Student: The target is a calcium binding protein from Streptomycetaceae, with this sequence: MRALGRAELEALIAEATVDAYGEDEELTGLFTMIEESLAVPFGTTVLGVEVIVRGVDLAQDGRIVALCSRGTARQRIGILELPMPTPAPDGVEWIEAYRHWSR

The starting binder is a nanobody: EVQLVESGGGLVQAGGSLRLSCAASGFTDFPKLMGWYRQAPGKQRVVVASITGSGYIKYPDSVKGRFTISRDNAKNTVYLQMNSLKPEDTAVYYCAKIRYRRGREDDHWGQGTQVTVSS

Structure prediction before any mutation:
Amino acid sequence: MRALGRAELEALIAEATVDAYGEDEELTGLFTMIEESLAVPFGTTVLGVEVIVRGVDLAQDGRIVALCSRGTARQRIGILELPMPTPAPDGVEWIEAYRHWSR
Amino acid sequence: EVQLVESGGGLVQAGGSLRLSCAASGFTDFPKLMGWYRQAPGKQRVVVASITGSGYIKYPDSVKGRFTISRDNAKNTVYLQMNSLKPEDTAVYYCAKIRYRRGREDDHWGQGTQVTVSS
């Protein structure tokens, strides 16, 4: 997906947060859109290592994280720090909305 | 088929405590964002606790410090410990996937569990 403009990202944020009051509920709304829309599983490469992203979660510190695996190894990586493959998975626009919101 | 079964409600005097449980079944994957709504007579359902799989927890100010949500991901179960109960907490309590948007037809609701707090 090509880069979205500010107006497009703000429209996505508005949709994700329609019933949200305050930053904590807004974060939760954006998390829900990512969790429901991001096509998982998908593969990506982190520091030369191929990993499988199997899902997302919202960590205790308020960061949205990718649930990554390689074989039996599991690791959480912040979704904003995760390299996206080319082509990107469906639903990546919600990650970009979250990135915009978090600035 | 997805089923949500709430339990643990009852009649309690103000200042008392109750622990609610929610057994979930039929999900392909147990939702990452779960929680509790309550609905008082004549009012809309409102969120009173939410929790994610990795432990991000939020409460509205009306229950913060009195209610504690927890989950057991291995058992697909969510709990709500309610302390220092007030008559204003009287409602039917439902566990569900927590949503802040409208218009989705895939919402699943159980029968709920009645909590009644007498003065």

How does it sit?

Tutor: The structures and binding changes all come from a computational model judging predicted interfaces, not from measurement. Numbering runs sequentially along each chain, without an antibody scheme.

In the binder's CDR1, Lys32 and Leu33 rest on target Phe31 and Thr28. CDR2 lies along the target strand carrying Asp57 and Leu58 and reaches Asp24 on a helix. Basic CDR3 side chains pair with target Asp19, Glu35 and Glu36. This is our first reference, meaning the best design so far.

Student: What happens with glycine in place of Arg102?

Tutor: Predicted affinity decreases. Arginine forms a salt bridge with target Asp19, and glycine has no side chain to offer. Losing that charge may matter, although the variant cannot be placed reliably.

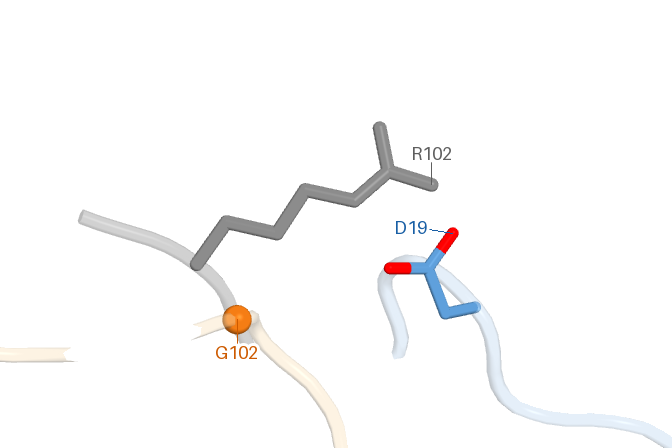
Glycine in place of Arg102 near target Asp19, with old side chains gray, new ones orange and target residues blue. Here and below, any dashes link polar atoms that lie close in one sampled model; the text counts only contacts that most of the models share.

Student: And alanine in place of Tyr56, with histidine in place of Arg102?

Tutor: That is computed to be very unfavorable. The tyrosine hydrogen-bonds to target Asp24 and lies against Leu58 and Gly62. Alanine lacks its ring and hydroxyl, and mostly neutral histidine is unlikely to keep the salt bridge. No clear binding mode emerges, and the two effects cannot be separated.

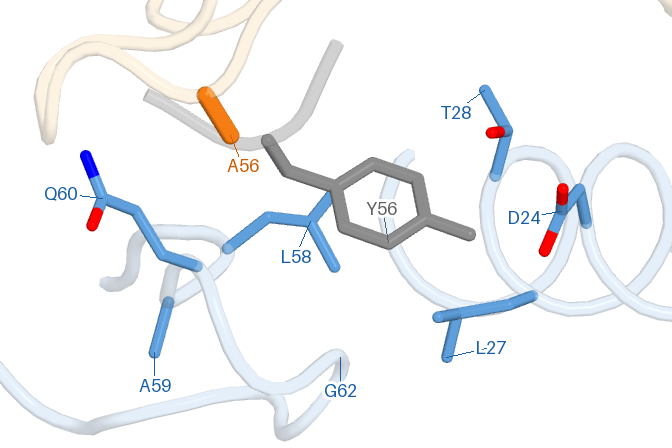
Alanine in place of Tyr56, with target Asp24, Leu27 and Leu58.

Student: What about just phenylalanine in place of Tyr56?

Tutor: The modelled interaction gets much weaker, and the pose becomes uncertain. Only the hydroxyl is removed, which suggests that its hydrogen bond to target Asp24 matters and a ring alone is insufficient.

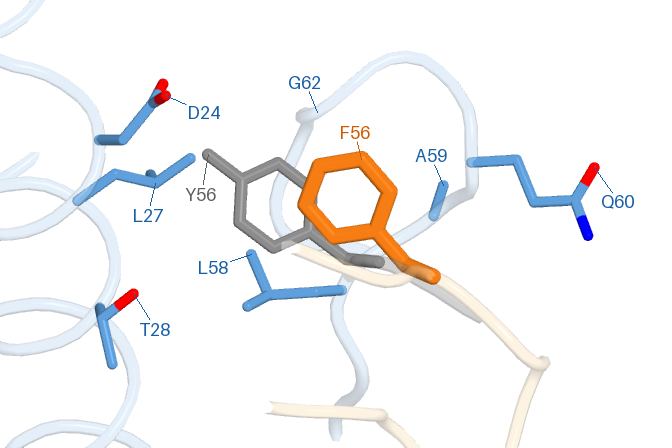
Phenylalanine in place of Tyr56, with target Asp24, Leu27 and Leu58.

Student: Leucine in place of Ser54, and threonine in place of Gly55?

Tutor: The predicted effect is negative. Serine hydrogen-bonds to target Asp57 and Arg76, which a leucine side chain cannot do. The glycine only grazes the target, but threonine could restrict the turn. Without a dependable pose, either explanation is possible.

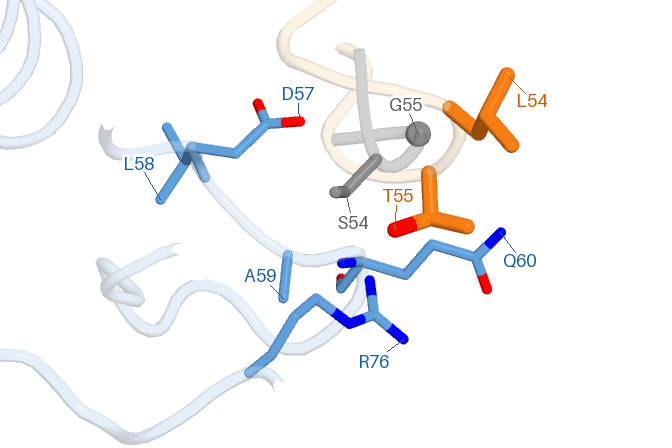
Leucine in place of Ser54 and threonine in place of Gly55, overlaid on the reference pose near target Asp57, Gln60 and Arg76.

Student: How does isoleucine in place of Lys58 fare?

Tutor: Predicted affinity increases greatly, and this becomes the reference. Lysine's salt bridge to target Asp24 gives way to packing against Asp24, Glu25 and Thr28, while binder Leu33 and Tyr56 gain contacts. A compact, branched side chain apparently fits this helix better than a flexible charged one, despite the nearby acids.

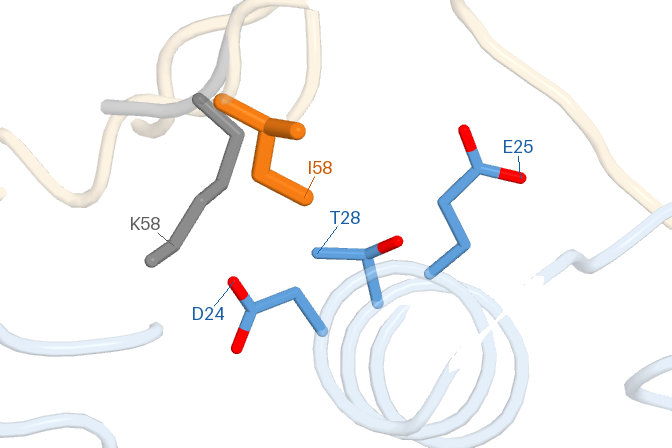
Isoleucine in place of Lys58, with target Asp24, Glu25 and Thr28.

Student: What about glutamine in place of Tyr56, plus arginine in place of Ile98?

Tutor: The pair is computed to be strongly unfavorable, with no trustworthy placement. Glutamine can hydrogen-bond but lacks the ring that covers target Leu27, Leu58 and their neighbours. Binder Ile98 hardly reaches the target, so losing tyrosine is the likelier cause, though it is not isolated here.

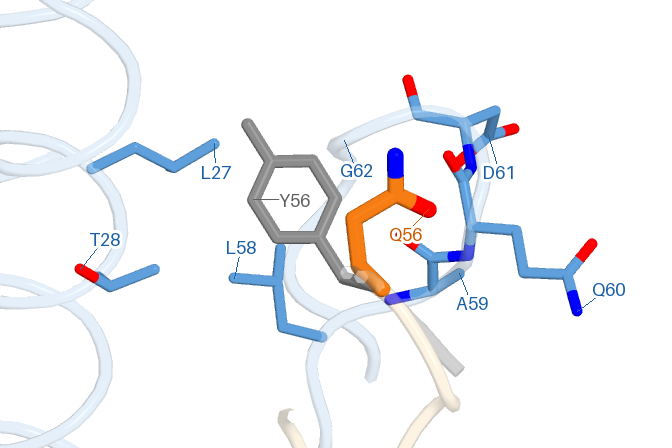
Glutamine in place of Tyr56, overlaid on the reference pose near target Leu27, Leu58 and Gln60.

Student: And serine in place of both Thr52 and Tyr100?

Tutor: The modelled interaction gets stronger, so both carry forward. Binder Ser52 keeps threonine's hydrogen bond to the backbone of target Leu58. In the outgoing reference, Tyr100 makes backbone hydrogen bonds with target Val18 and Asp19 and rests against Glu25 and Thr28. Ser100 instead bonds to target Glu36 through both backbone and side chain. The smaller residue may let CDR3 settle differently, but neither substitution can take sole credit.

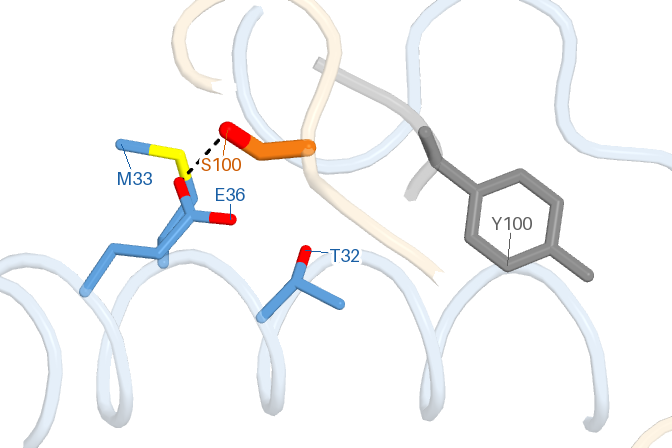
Serine in place of Tyr100, with the old binder overlaid on the new pose near target Thr32, Met33 and Glu36.

Student: Tyrosine in place of Ser52, with lysine in place of Gly53?

Tutor: Predicted affinity decreases sharply. These small binder residues hydrogen-bond to target Leu58 and Asp57, close against the strand. Bulky replacements probably crowd it, though the variant's position is too uncertain to tell.

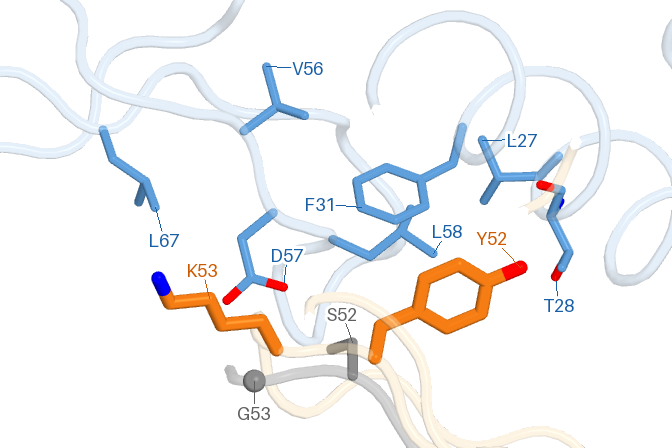
Tyrosine in place of Ser52 and lysine in place of Gly53, overlaid on the reference pose near target Phe31, Asp57 and Leu58.

Student: What follows from phenylalanine in place of Ile58 and glycine in place of Arg102?

Tutor: The predicted effect is strongly negative. In the reference, isoleucine touches target Asp24, while arginine now pairs with Glu15 and leans on Met33. Neither replacement holds a steady contact, and the binder shifts. Glycine alone was already computed to be unfavorable, so phenylalanine's share is unclear.

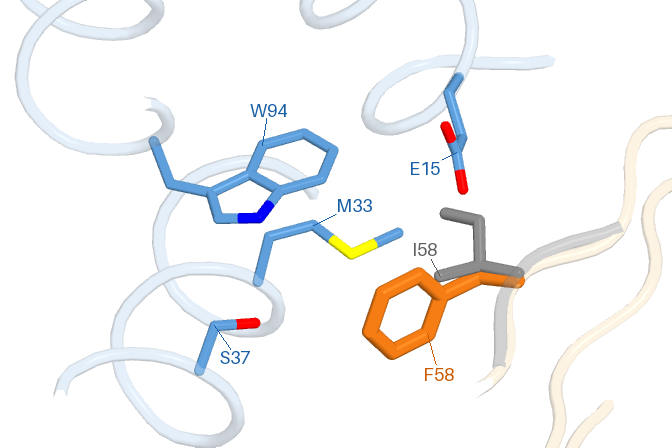
Phenylalanine in place of Ile58, with the old binder overlaid on the new pose and target Glu15, Met33, Ser37 and Trp94 drawn.

Student: How about serine in place of both Gly53 and Arg101?

Tutor: This design is computed to be favorable and becomes the reference. Ser53 bonds to target Asp57 through its side chain, where glycine used its backbone. Ser101 trades arginine's salt bridge with target Asp19 for a hydrogen bond to the Glu15 backbone, and binder Arg102 gains packing on Glu15. Together these may outweigh the backbone bonds that binder Ser54 loses.

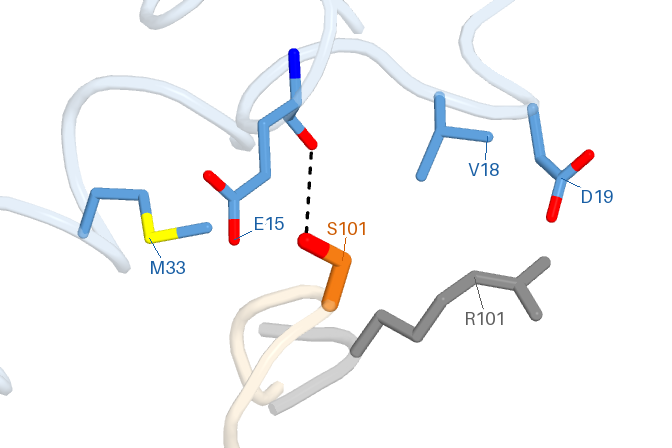
Serine in place of Arg101, with target Glu15, Val18, Asp19 and Met33.

Student: Tyrosine in place of Ser53, and histidine in place of Tyr56?

Tutor: The modelled interaction gets weaker. Tyr53 loses the hydrogen bond to target Asp57 and makes little contact. His56 keeps some packing and bonds to the backbone of target Gln60, but misses Asp24 and Leu27. Either loss could explain the result.

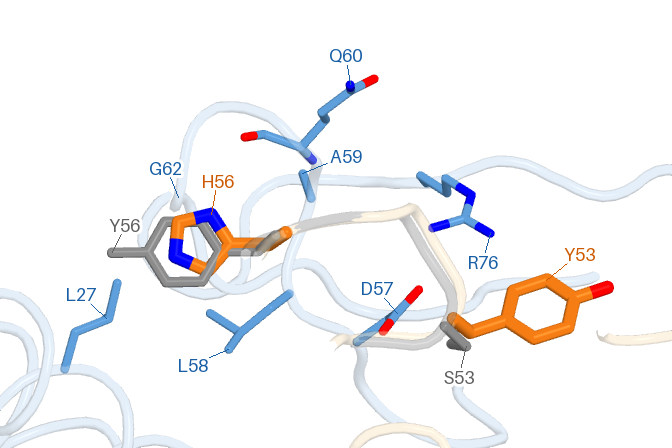
Histidine in place of Tyr56 and tyrosine in place of Ser53, with target Leu27, Asp57, Gln60 and Arg76.

Student: And alanine in place of Gly55, with aspartate in place of Ser100?

Tutor: There is a large decrease in predicted affinity. Alanine, like glycine, only brushes target Gln60. Aspartate gives up serine's hydrogen bonds and puts a negative charge beside target Glu36. Repulsion is the likelier cause, although alanine may contribute.

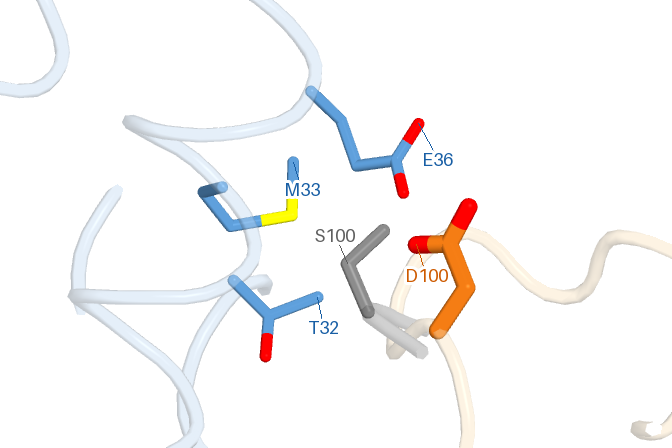
Aspartate in place of Ser100, with target Thr32, Met33 and Glu36.

Student: What does asparagine in place of Ser101 do?

Tutor: Predicted affinity is essentially unchanged, so serine stays. The bond to the backbone of target Glu15 gives way to packing on Val18, suggesting that this bond is replaceable.

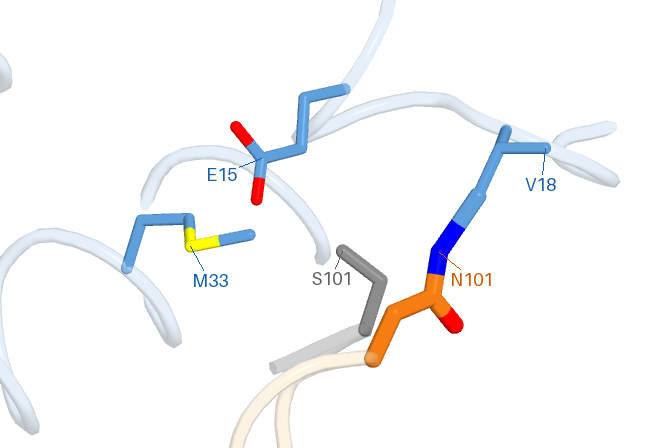
Asparagine in place of Ser101, with target Glu15, Val18 and Met33.

Student: Aspartate in place of both Ser52 and Ser53?

Tutor: That is computed to be highly unfavorable. The serines hydrogen-bond to target Asp57 and the Leu58 backbone. Charged aspartate side chains cannot donate hydrogen bonds and would probably repel Asp57, but there is no reliable pose to confirm this.

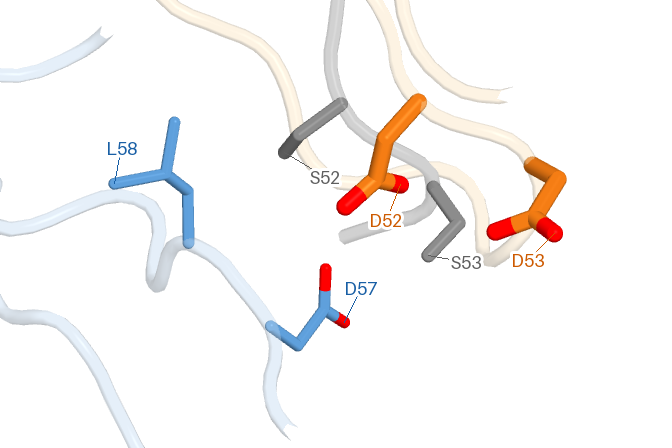
Aspartate in place of Ser52 and Ser53, with target Asp57 and Leu58.

Student: What about glutamate in place of Ser54, plus tyrosine in place of Ile98?

Tutor: The predicted effect is negative. Serine bonds to both target Asp57 and Arg76; glutamate forms a salt bridge with Arg76 but brings like charge close to Asp57. Tyrosine adds packing on target Thr28, while binder Ser100 loses contacts. The gains apparently fail to cover the costs.

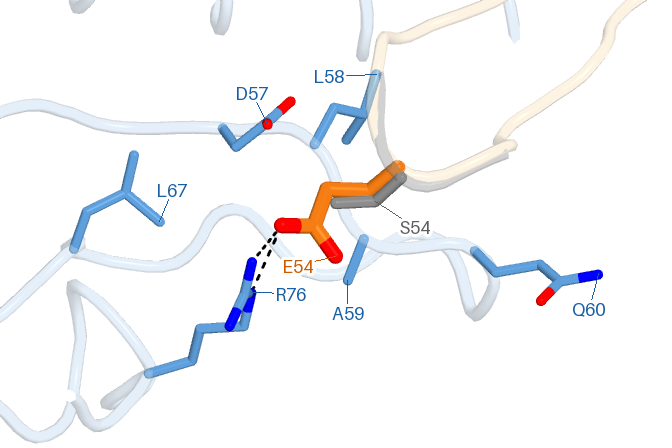
Glutamate in place of Ser54, with target Asp57, Ala59 and Arg76.

Student: And arginine in place of Ile98, with lysine in place of Arg99?

Tutor: The modelled interaction stays about as strong, and the reference stands. Arg98 gains a salt bridge with target Glu25, while binder position 99 remains peripheral. The contacts do not explain why the bridge brings no gain.

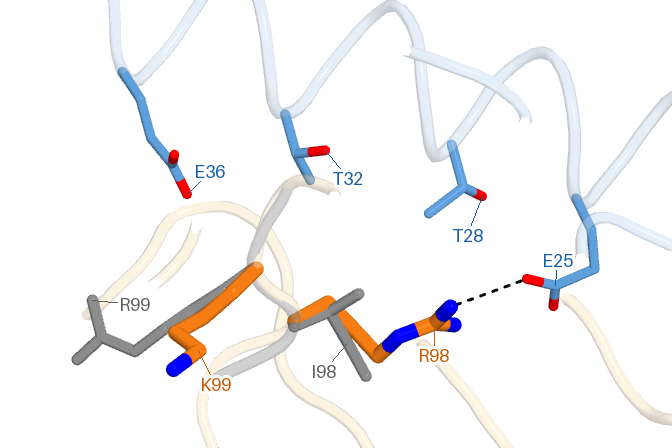
Arginine in place of Ile98 and lysine in place of Arg99, with target Glu25, Thr28, Thr32 and Glu36.

Student: Which design ranks highest overall?

Tutor: The one carrying Ser52, Ser53, Ile58, Ser100 and Ser101. Its interface is confidently modelled, and its predicted affinity is far above the starting design's. Its sequence is: EVQLVESGGGLVQAGGSLRLSCAASGFTDFPKLMGWYRQAPGKQRVVVASISSSGYIIYPDSVKGRFTISRDNAKNTVYLQMNSLKPEDTAVYYCAKIRSSRGREDDHWGQGTQVTVSS

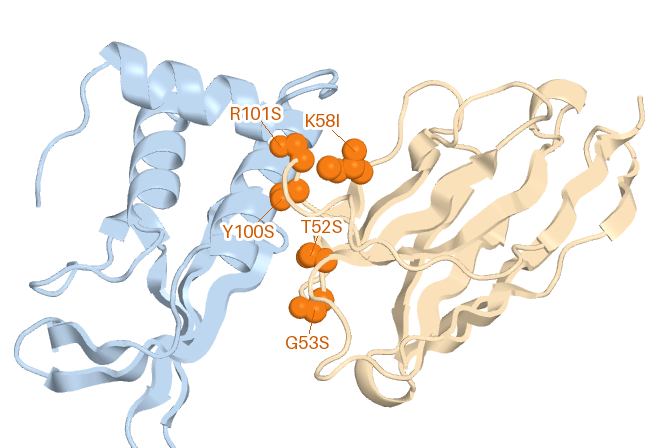
The whole complex, with the target pale blue, the binder pale orange and side chains that differ from the start as orange spheres.

Student: So what does this target want from a binder?

Tutor: The predictions favor an interface anchored by CDR2. Binder Tyr56 supplies a hydroxyl for target Asp24 and a ring for Leu27 and Leu58. Isoleucine at binder position 58 packs beside it, and small hydroxyl side chains at 52 to 54 bond to target Asp57, Leu58 and Arg76. CDR1 covers target Phe31. In CDR3, they favor serine at 100 facing target Glu36, a small neutral polar residue at 101, and arginine at 102 within reach of a target acid.

They argue against replacing binder Tyr56 or Arg102, adding bulk at 52 to 54, or placing acids near target Asp57 and Glu36, though much of that evidence comes from paired substitutions. Even on this acidic surface, an extra salt bridge does not guarantee higher predicted affinity.